The starting design is a nanobody of 113 residues that has no well-defined predicted position on its target, the glycine cleavage system H protein from unclassified Gammaproteobacteria. All structures and outcomes described here are computed, and none has been confirmed by experiment.

Target sequence: MRTLYYTEEHEWVAVDGEKATIGVTDFAQQQLGDIVFIDLPEIGEQLTNDQEAAVIESVKAAGEIKSPIEGEVIAINEMLAETPETINKDPMGDGWCFILRIKDYGEIANLLDEASYKALIQD

Starting nanobody: EVQLVESGGGVVQPGGSLRLSCVASRIDLSTGVPAWYRQTPGNQRDWLATILPKGDLFYADSVKGRFTVSRDNAKNTVYLQMNSLRPEDTALYYCRDDLNDYWGQGTLVTVSS

The predicted pose of the binder on its target:
């Protein structure tokens, strides 16, 4: 079973046991527009909280996905290299970006739950 | 001085149950991130379960469905209910506040026939 958390920078974090899956929210992909490229982290890379993990580019802008927690990258969604528009079509599902092995569950306590995130994006 | 004190360990047969307690003093566990770990000789401590301040619960795959973490904020205490115990659950069990990095001394659980 996975539990969803969010950042103020519009990343989602799905926690399931020792793993966290990271992507951008539906709000984020709407703000970015048509996504044409993503540069994903390397498997085995050790990320710290708030470290730039990926670069996402749309027809309008470039942005970054920062790691919301400390962890080791254990998987990346390699299909996004060929079909980055999957992030637009299914940002919270098939458009996932990378998976971390969680090192410190204390950092998850600082993330937004769904209710808090919905409040953030509707104001 | 901040203290986390585990208790409730002992010897139990396979399939049995134990309930561990972790009582904190000079730190408020309700605002921390209490977690349970275990360690066998010669190995690193393994994470088992965590409860967040808002009540979200996380479990390692090895104990999911058998162990339950809970908290009693009035007693500043965190519990680990361990059911369907197996010989491989034999270990020294530790309480930790993951947010503030405090550890208890551990309580020994032995599962043997």
């Amino acid at each position: 079973m996975r539990t969803l958390y969010y950042t103020e920078e519009h990343e989602w974090v799905a926690v399931d046991g020792e793993k966290a899956t990271i992507g951008v929210t539906d709000f984020a992909q709407q703000q970015l527009g048509d996504i044409v490229f993503i540069d994903l982290p390397e498997i085995g890379e050790q990320l710290t909280n708030d470290q730039e993990a990926a670069v996402i580019e749309s027809v309008k802008a470039a942005g970054e996905i920062k790691s919301p927690i400390e962890g080791e990258v254990i998987a990346i969604n390699e299909m996004l290299a060929e079909t980055p528009e999957t992030i637009n079509k299914d940002p919270m599902g098939d458009g996932w970006c990378f998976i971390l092995r969680i090192k410190d569950y204390g950092e998850i306590a600082n993330l937004l739950d769904e209710a808090s995130y919905k409040a953030l994006i509707q104001d | 001085e901040v203290q986390l004190v585990e208790s409730g360990g002992g010897v139990v047969q396979p399939g049995g149950s134990l309930r561990l307690s972790c009582v904190a003093s000079r730190i408020d566990l309700s605002t921390g991130v209490p977690a349970w770990y275990r360690q066998t000789p010669g190995n690193q401590r393994d994470w088992l379960a965590t409860i967040l301040p808002k009540g979200d619960l996380f479990y390692a795959d090895s104990v999911k469905g058998r162990f339950t973490v809970s908290r009693d904020n009035a007693k500043n205490t965190v519990y680990l209910q361990m059911n369907s115990l197996r010989p491989e659950d034999t270990a020294l069990y530790y309480c930790r506040d993951d947010l503030n990095d405090y550890w208890g001394q551990g309580t020994l659980v032995t599962v043997s026939s």

Residues are numbered sequentially along each chain, without an antibody numbering scheme. Each variant is built on and compared with the best design so far, called the parent.

## Variant 1: F58Y

F58Y, in the nanobody's CDR2, is computed to be unfavorable. The substitution adds a hydroxyl to an aromatic ring, but neither parent nor variant docks reliably, so contacts cannot explain the result. Phe58 stays.

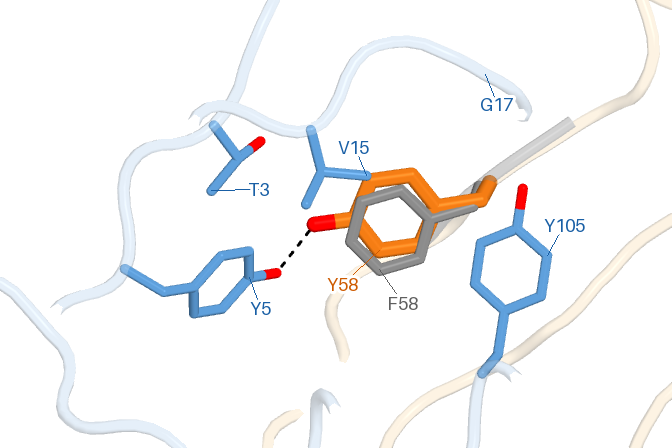
F58Y is shown with the old side chain in gray, the new one in orange, and target residues Thr3, Tyr5, Val15, Gly17 and Tyr105 in blue. Dashes in these pictures mark polar contacts in a single prediction; only those that persist from model to model count as bonds in the text.

## Variant 2: D56W

Predicted affinity is lower with D56W, also in CDR2. A small acidic side chain gives way to a bulky indole, again with no dependable pose before or after. The starting design remains the parent.

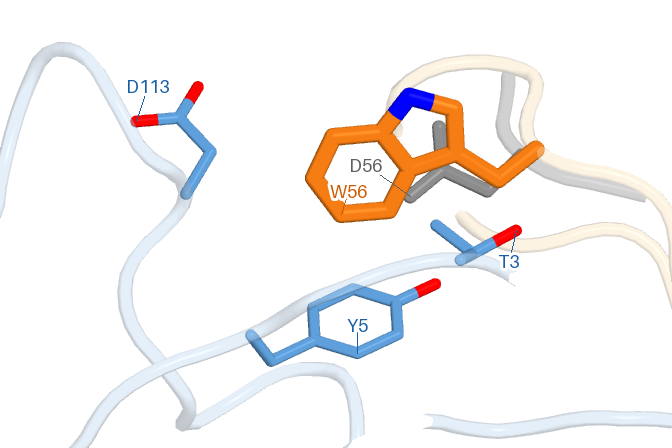
D56W is shown with target residues Thr3, Tyr5 and Asp113.

## Variant 3: D28T

D28T, in CDR1, is predicted to boost binding and is carried forward. The nanobody now adopts a defined pose, yet Thr28 makes no consistent contact with the target. Any benefit is presumably indirect, perhaps through loop shape or the removal of a negative charge from a binder facing an acidic protein.

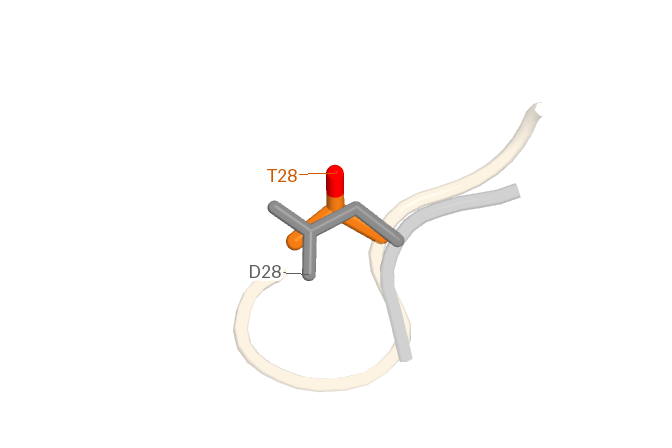
D28T is shown with no target residue close enough to be drawn.

## Variant 4: D98N

D98N, in CDR3, is predicted to diminish binding. The parent's Asp98 lies near target Asp104, so a neutral amide might be expected to relieve repulsion. Instead the pose becomes uncertain, a result this contact does not explain. Asp98 is retained.

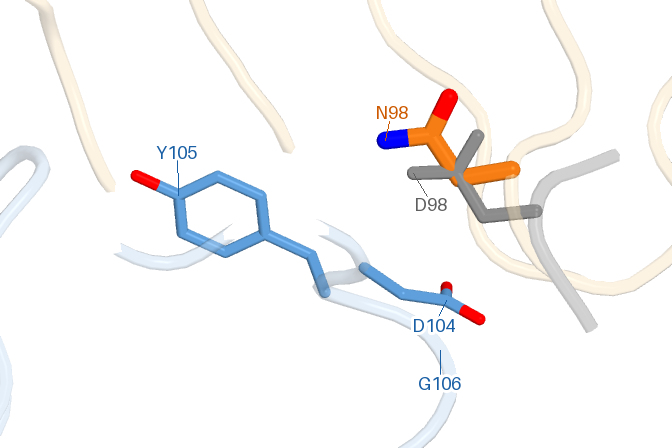
D98N is shown with target residues Asp104, Tyr105 and Gly106.

## Variant 5: L99R

With L99R in CDR3, predicted affinity is higher. Leu99 only grazes target Gly106, whereas the longer, polar arginine forms a hydrogen bond to Asn110 in a target helix. Elsewhere, the nanobody's framework Asp61 no longer sits close to the like charge of target Glu18. Either change could contribute, and the parent becomes D28T+L99R.

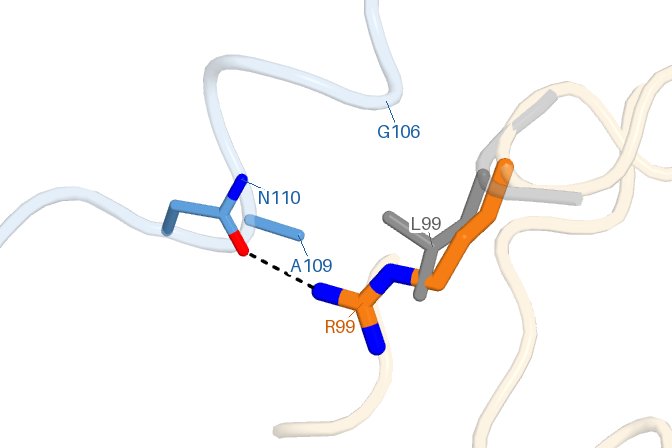
L99R is shown with target residues Gly106, Ala109 and Asn110.

## Variant 6: F58K

F58K is computed to be strongly unfavorable. In the parent, Phe58 rests against target Thr3, Tyr5, Val15 and Tyr105; with lysine, the nanobody has no reliable placement. A flexible, charged side chain probably suits this largely nonpolar patch poorly, and the substitution is dropped.

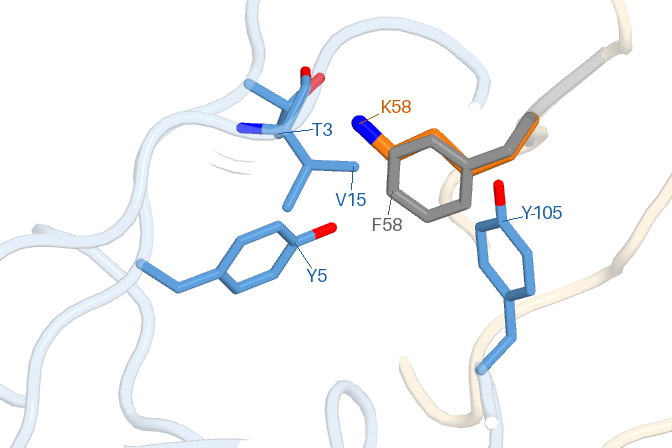
F58K, laid onto the earlier design's pose, is shown with target residues Thr3, Tyr5, Val15 and Tyr105.

## Variant 7: F58Y

On the current parent, F58Y again lowers predicted affinity. Tyr58 keeps the packing against target Tyr5, Val15 and Tyr105 and adds a hydrogen bond to Tyr5, but loses touch with Thr3. In the nanobody's framework, Lys64 loses its salt bridge to target Asp16, and Asp61 moves back near target Glu18. These costs may outweigh the new bond, so a substitution is best read across the whole interface. The parent is unchanged.

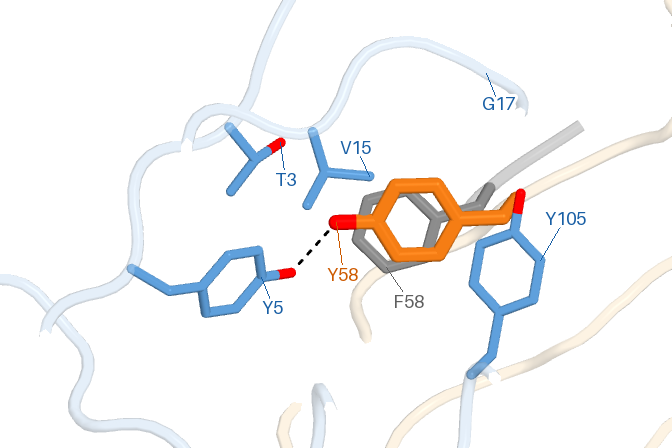
F58Y is shown with target residues Thr3, Tyr5, Val15, Gly17 and Tyr105.

## Variant 8: D56V

D56V is predicted to diminish binding sharply. The parent's Asp56 forms a hydrogen bond with target Tyr5, which valine's hydrocarbon side chain cannot do, and the variant has no settled pose. That bond may help anchor CDR2, and Asp56 stays.

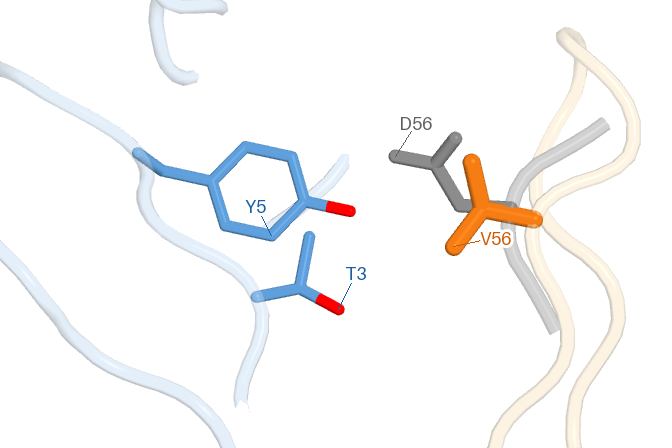
D56V is shown with target residues Thr3 and Tyr5.

## Variant 9: D98G

The computed effect of D98G is unfavorable. The parent's Asp98 only brushes target Asp104, Tyr105 and Gly106, and glycine makes no lasting contact. Those light contacts may matter, or glycine may leave CDR3 too flexible. The variant is set aside.

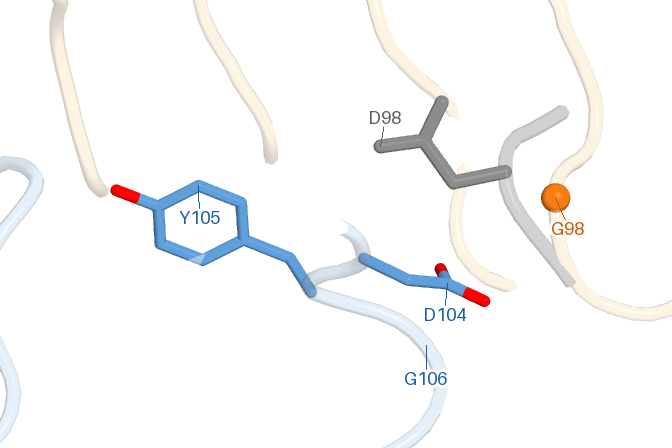
D98G is shown with target residues Asp104, Tyr105 and Gly106.

## Variant 10: F58H

Predicted affinity is much higher with F58H. Like phenylalanine, histidine packs against target Tyr5 and Val15, but it also hydrogen-bonds to Tyr5, while giving up Thr3 and Tyr105. Tyrosine makes a bond to the same residue without a net benefit, so the advantage probably involves the size and geometry of the smaller imidazole ring.

The surrounding interface shifts too. Nanobody Asp61 gains a backbone hydrogen bond to target Glu18, although their like charges draw close, and nanobody Asp98 settles against target Gly106. The nanobody's Val33, Thr50 and Pro53 lose their packing against target Gly106, Tyr105 and Ala109, respectively. Well-placed polar bonds appear to count for more here than the packing surrendered. The parent becomes D28T+F58H+L99R.

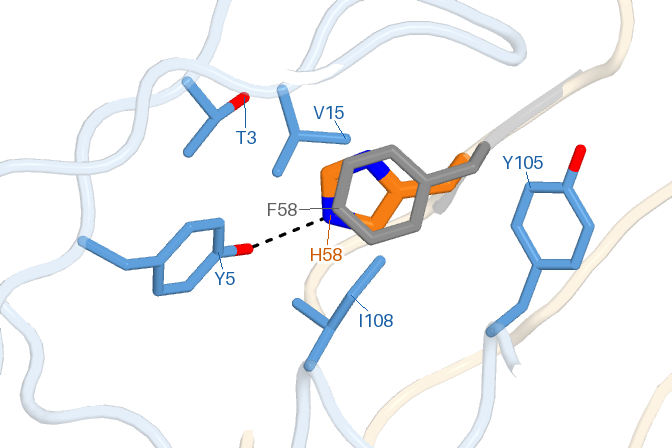
F58H is shown with target residues Thr3, Tyr5, Val15, Tyr105 and Ile108.

## Variant 11: H58I

H58I is computed to be highly unfavorable. His58 combines packing against target Tyr5 and Val15 with a hydrogen bond to Tyr5. Isoleucine offers neither a flat ring nor a polar group, which may be why the variant lacks a defined pose. His58 is kept.

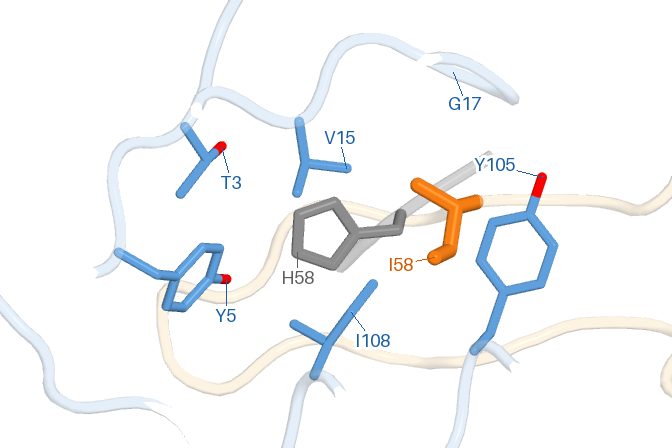
H58I is shown with target residues Thr3, Tyr5, Val15, Gly17, Tyr105 and Ile108.

## Variant 12: D56W

In this parent, D56W gives a far lower predicted affinity. It removes the carboxylate that bonds to target Tyr5, and the nanobody no longer docks reliably. The indole is a poor stand-in as a hydrogen bond acceptor and may also crowd the site. The parent stands.

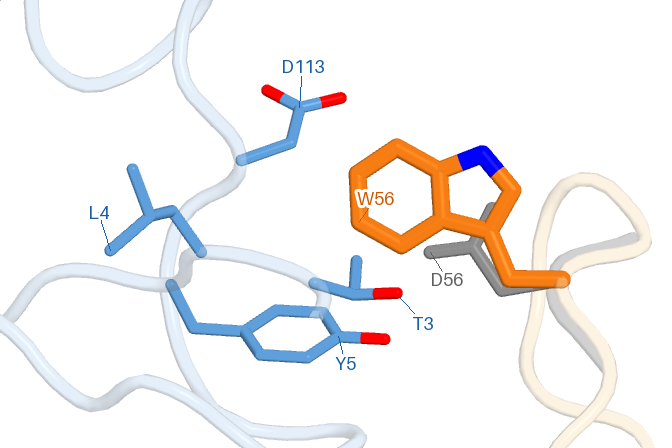
D56W is shown with target residues Thr3, Leu4, Tyr5 and Asp113.

## Variant 13: L52F

L52F, in CDR2, is predicted to diminish binding. Leu52 lies against target Tyr5 and Ala109, and phenylalanine extends this contact to Tyr105 and Ile108. Nanobody Val33 and His58 gain packing against target Ala109 and Tyr105, respectively, and Arg99 bonds to target Asn110, a link missing from the current parent. Nanobody Asp98, however, loses its packing against target Gly106.

The contacts do not readily explain the decline, and they show that more contact need not mean higher predicted affinity. Leu52 remains.

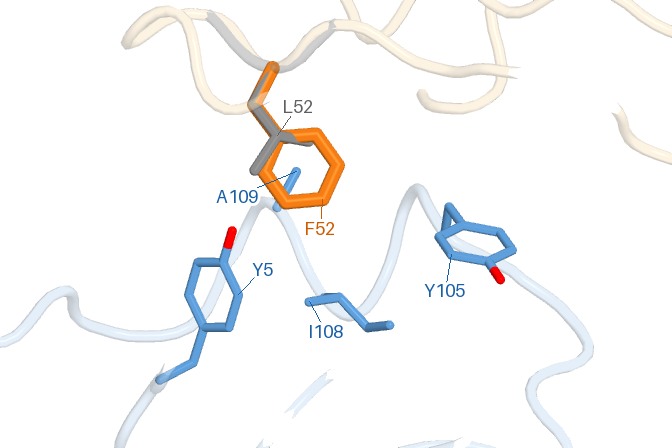
L52F is shown with target residues Tyr5, Tyr105, Ile108 and Ala109.

## Variant 14: D56R

A large fall in predicted affinity follows D56R. Arginine leans on target Thr3 but lacks aspartate's hydrogen bond to target Tyr5. New packing of nanobody Leu52 against target Ile108, and of Pro53 against target Ala109, apparently cannot compensate. Valine, tryptophan and arginine all fare poorly here, which suggests a need for a short hydrogen bond acceptor. Asp56 is retained.

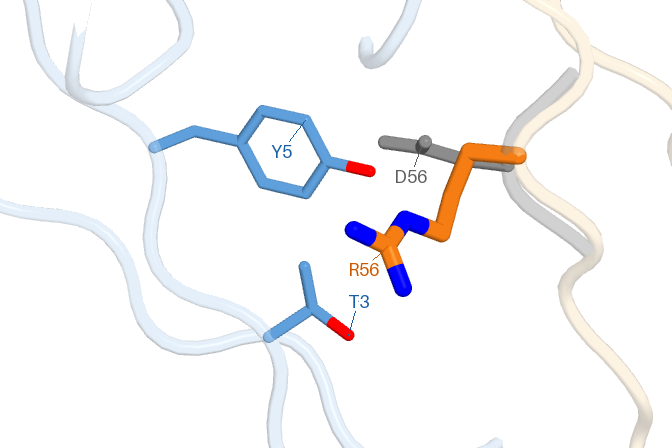
D56R is shown with target residues Thr3 and Tyr5.

## Variant 15: H58V

H58V is predicted to diminish binding greatly. Without the ring that bonds to target Tyr5 and rests on target Val15, the pose becomes uncertain. As with isoleucine, a branched nonpolar side chain seems unable to replace histidine, and the variant is discarded.

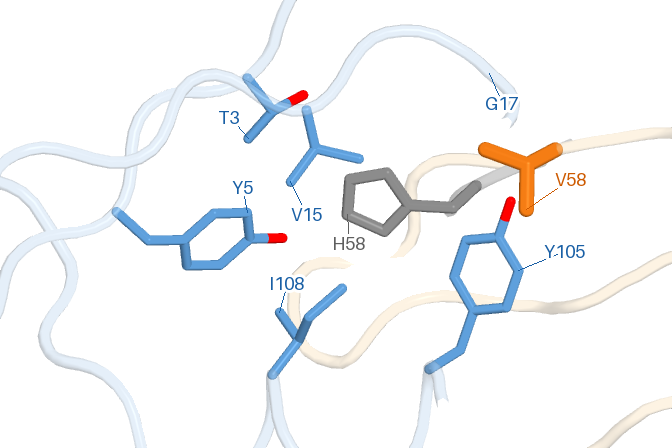
H58V is shown with target residues Thr3, Tyr5, Val15, Gly17, Tyr105 and Ile108.

## Variant 16: K54R

K54R, in CDR2, leaves predicted affinity essentially unchanged. Lys54 forms a salt bridge with target Asp113, whereas arginine hydrogen-bonds to the backbone of target Leu111, and nanobody Leu52 gains contact with target Ile108. The gains and the loss appear to balance, and the parent keeps Lys54.

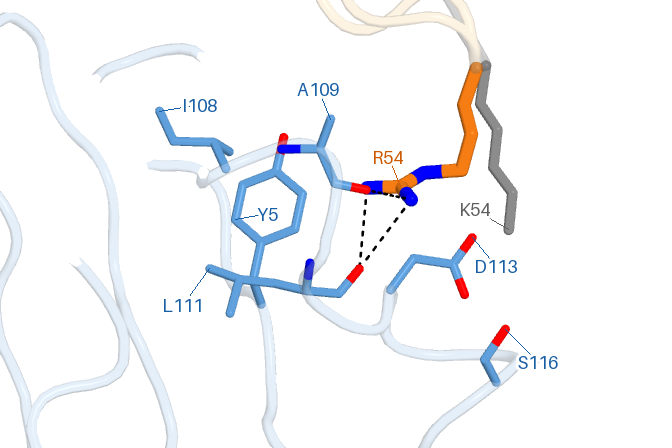
K54R is shown with target residues Tyr5, Ile108, Ala109, Leu111, Asp113 and Ser116.

## The resulting design

The best design is variant 10, D28T+F58H+L99R. It has a confidently modelled interface and a much higher predicted affinity than the starting nanobody.

Final sequence: EVQLVESGGGVVQPGGSLRLSCVASRITLSTGVPAWYRQTPGNQRDWLATILPKGDLHYADSVKGRFTVSRDNAKNTVYLQMNSLRPEDTALYYCRDDRNDYWGQGTLVTVSS

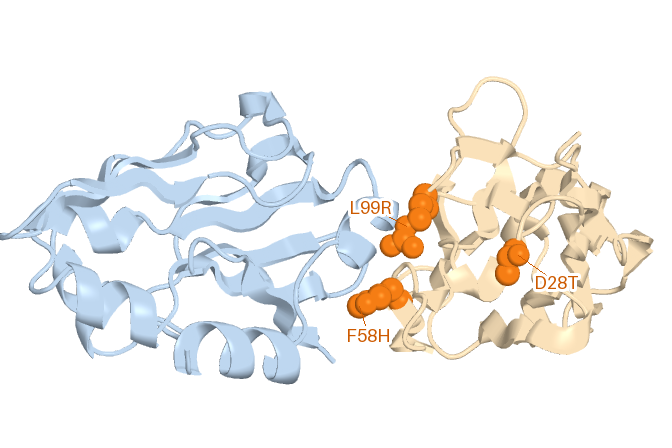
The whole final complex is shown with the target in pale blue, the nanobody in pale orange, and the side chains that differ from the start as orange spheres.

The predictions favor a binder whose CDR2 gathers around Tyr5, on a strand of the target. Nanobody position 58 does best with histidine, a compact ring that both packs and hydrogen-bonds. Position 56 favors aspartate, a short acceptor for the same tyrosine, and position 52 favors leucine over phenylalanine against target Tyr5 and Ala109. Position 54 accepts either lysine or arginine.

Around this center, framework Trp47 lies against target Gly17, Glu18 and Tyr105, framework Asp61 makes a backbone hydrogen bond to target Glu18, and framework Lys64 pairs with target Asp16, although no variant tests these positions. In CDR3, Asp98 rests on target Gly106 and is preferred to asparagine or glycine. The nanobody's Thr28 and Arg99 are each favorable when introduced, though neither holds a steady contact in the final model.

The predictions argue against lysine, tyrosine or branched aliphatic residues at nanobody position 58, and against nonpolar or long basic residues at position 56. They also caution against enlarging position 52 simply to cover more of the target.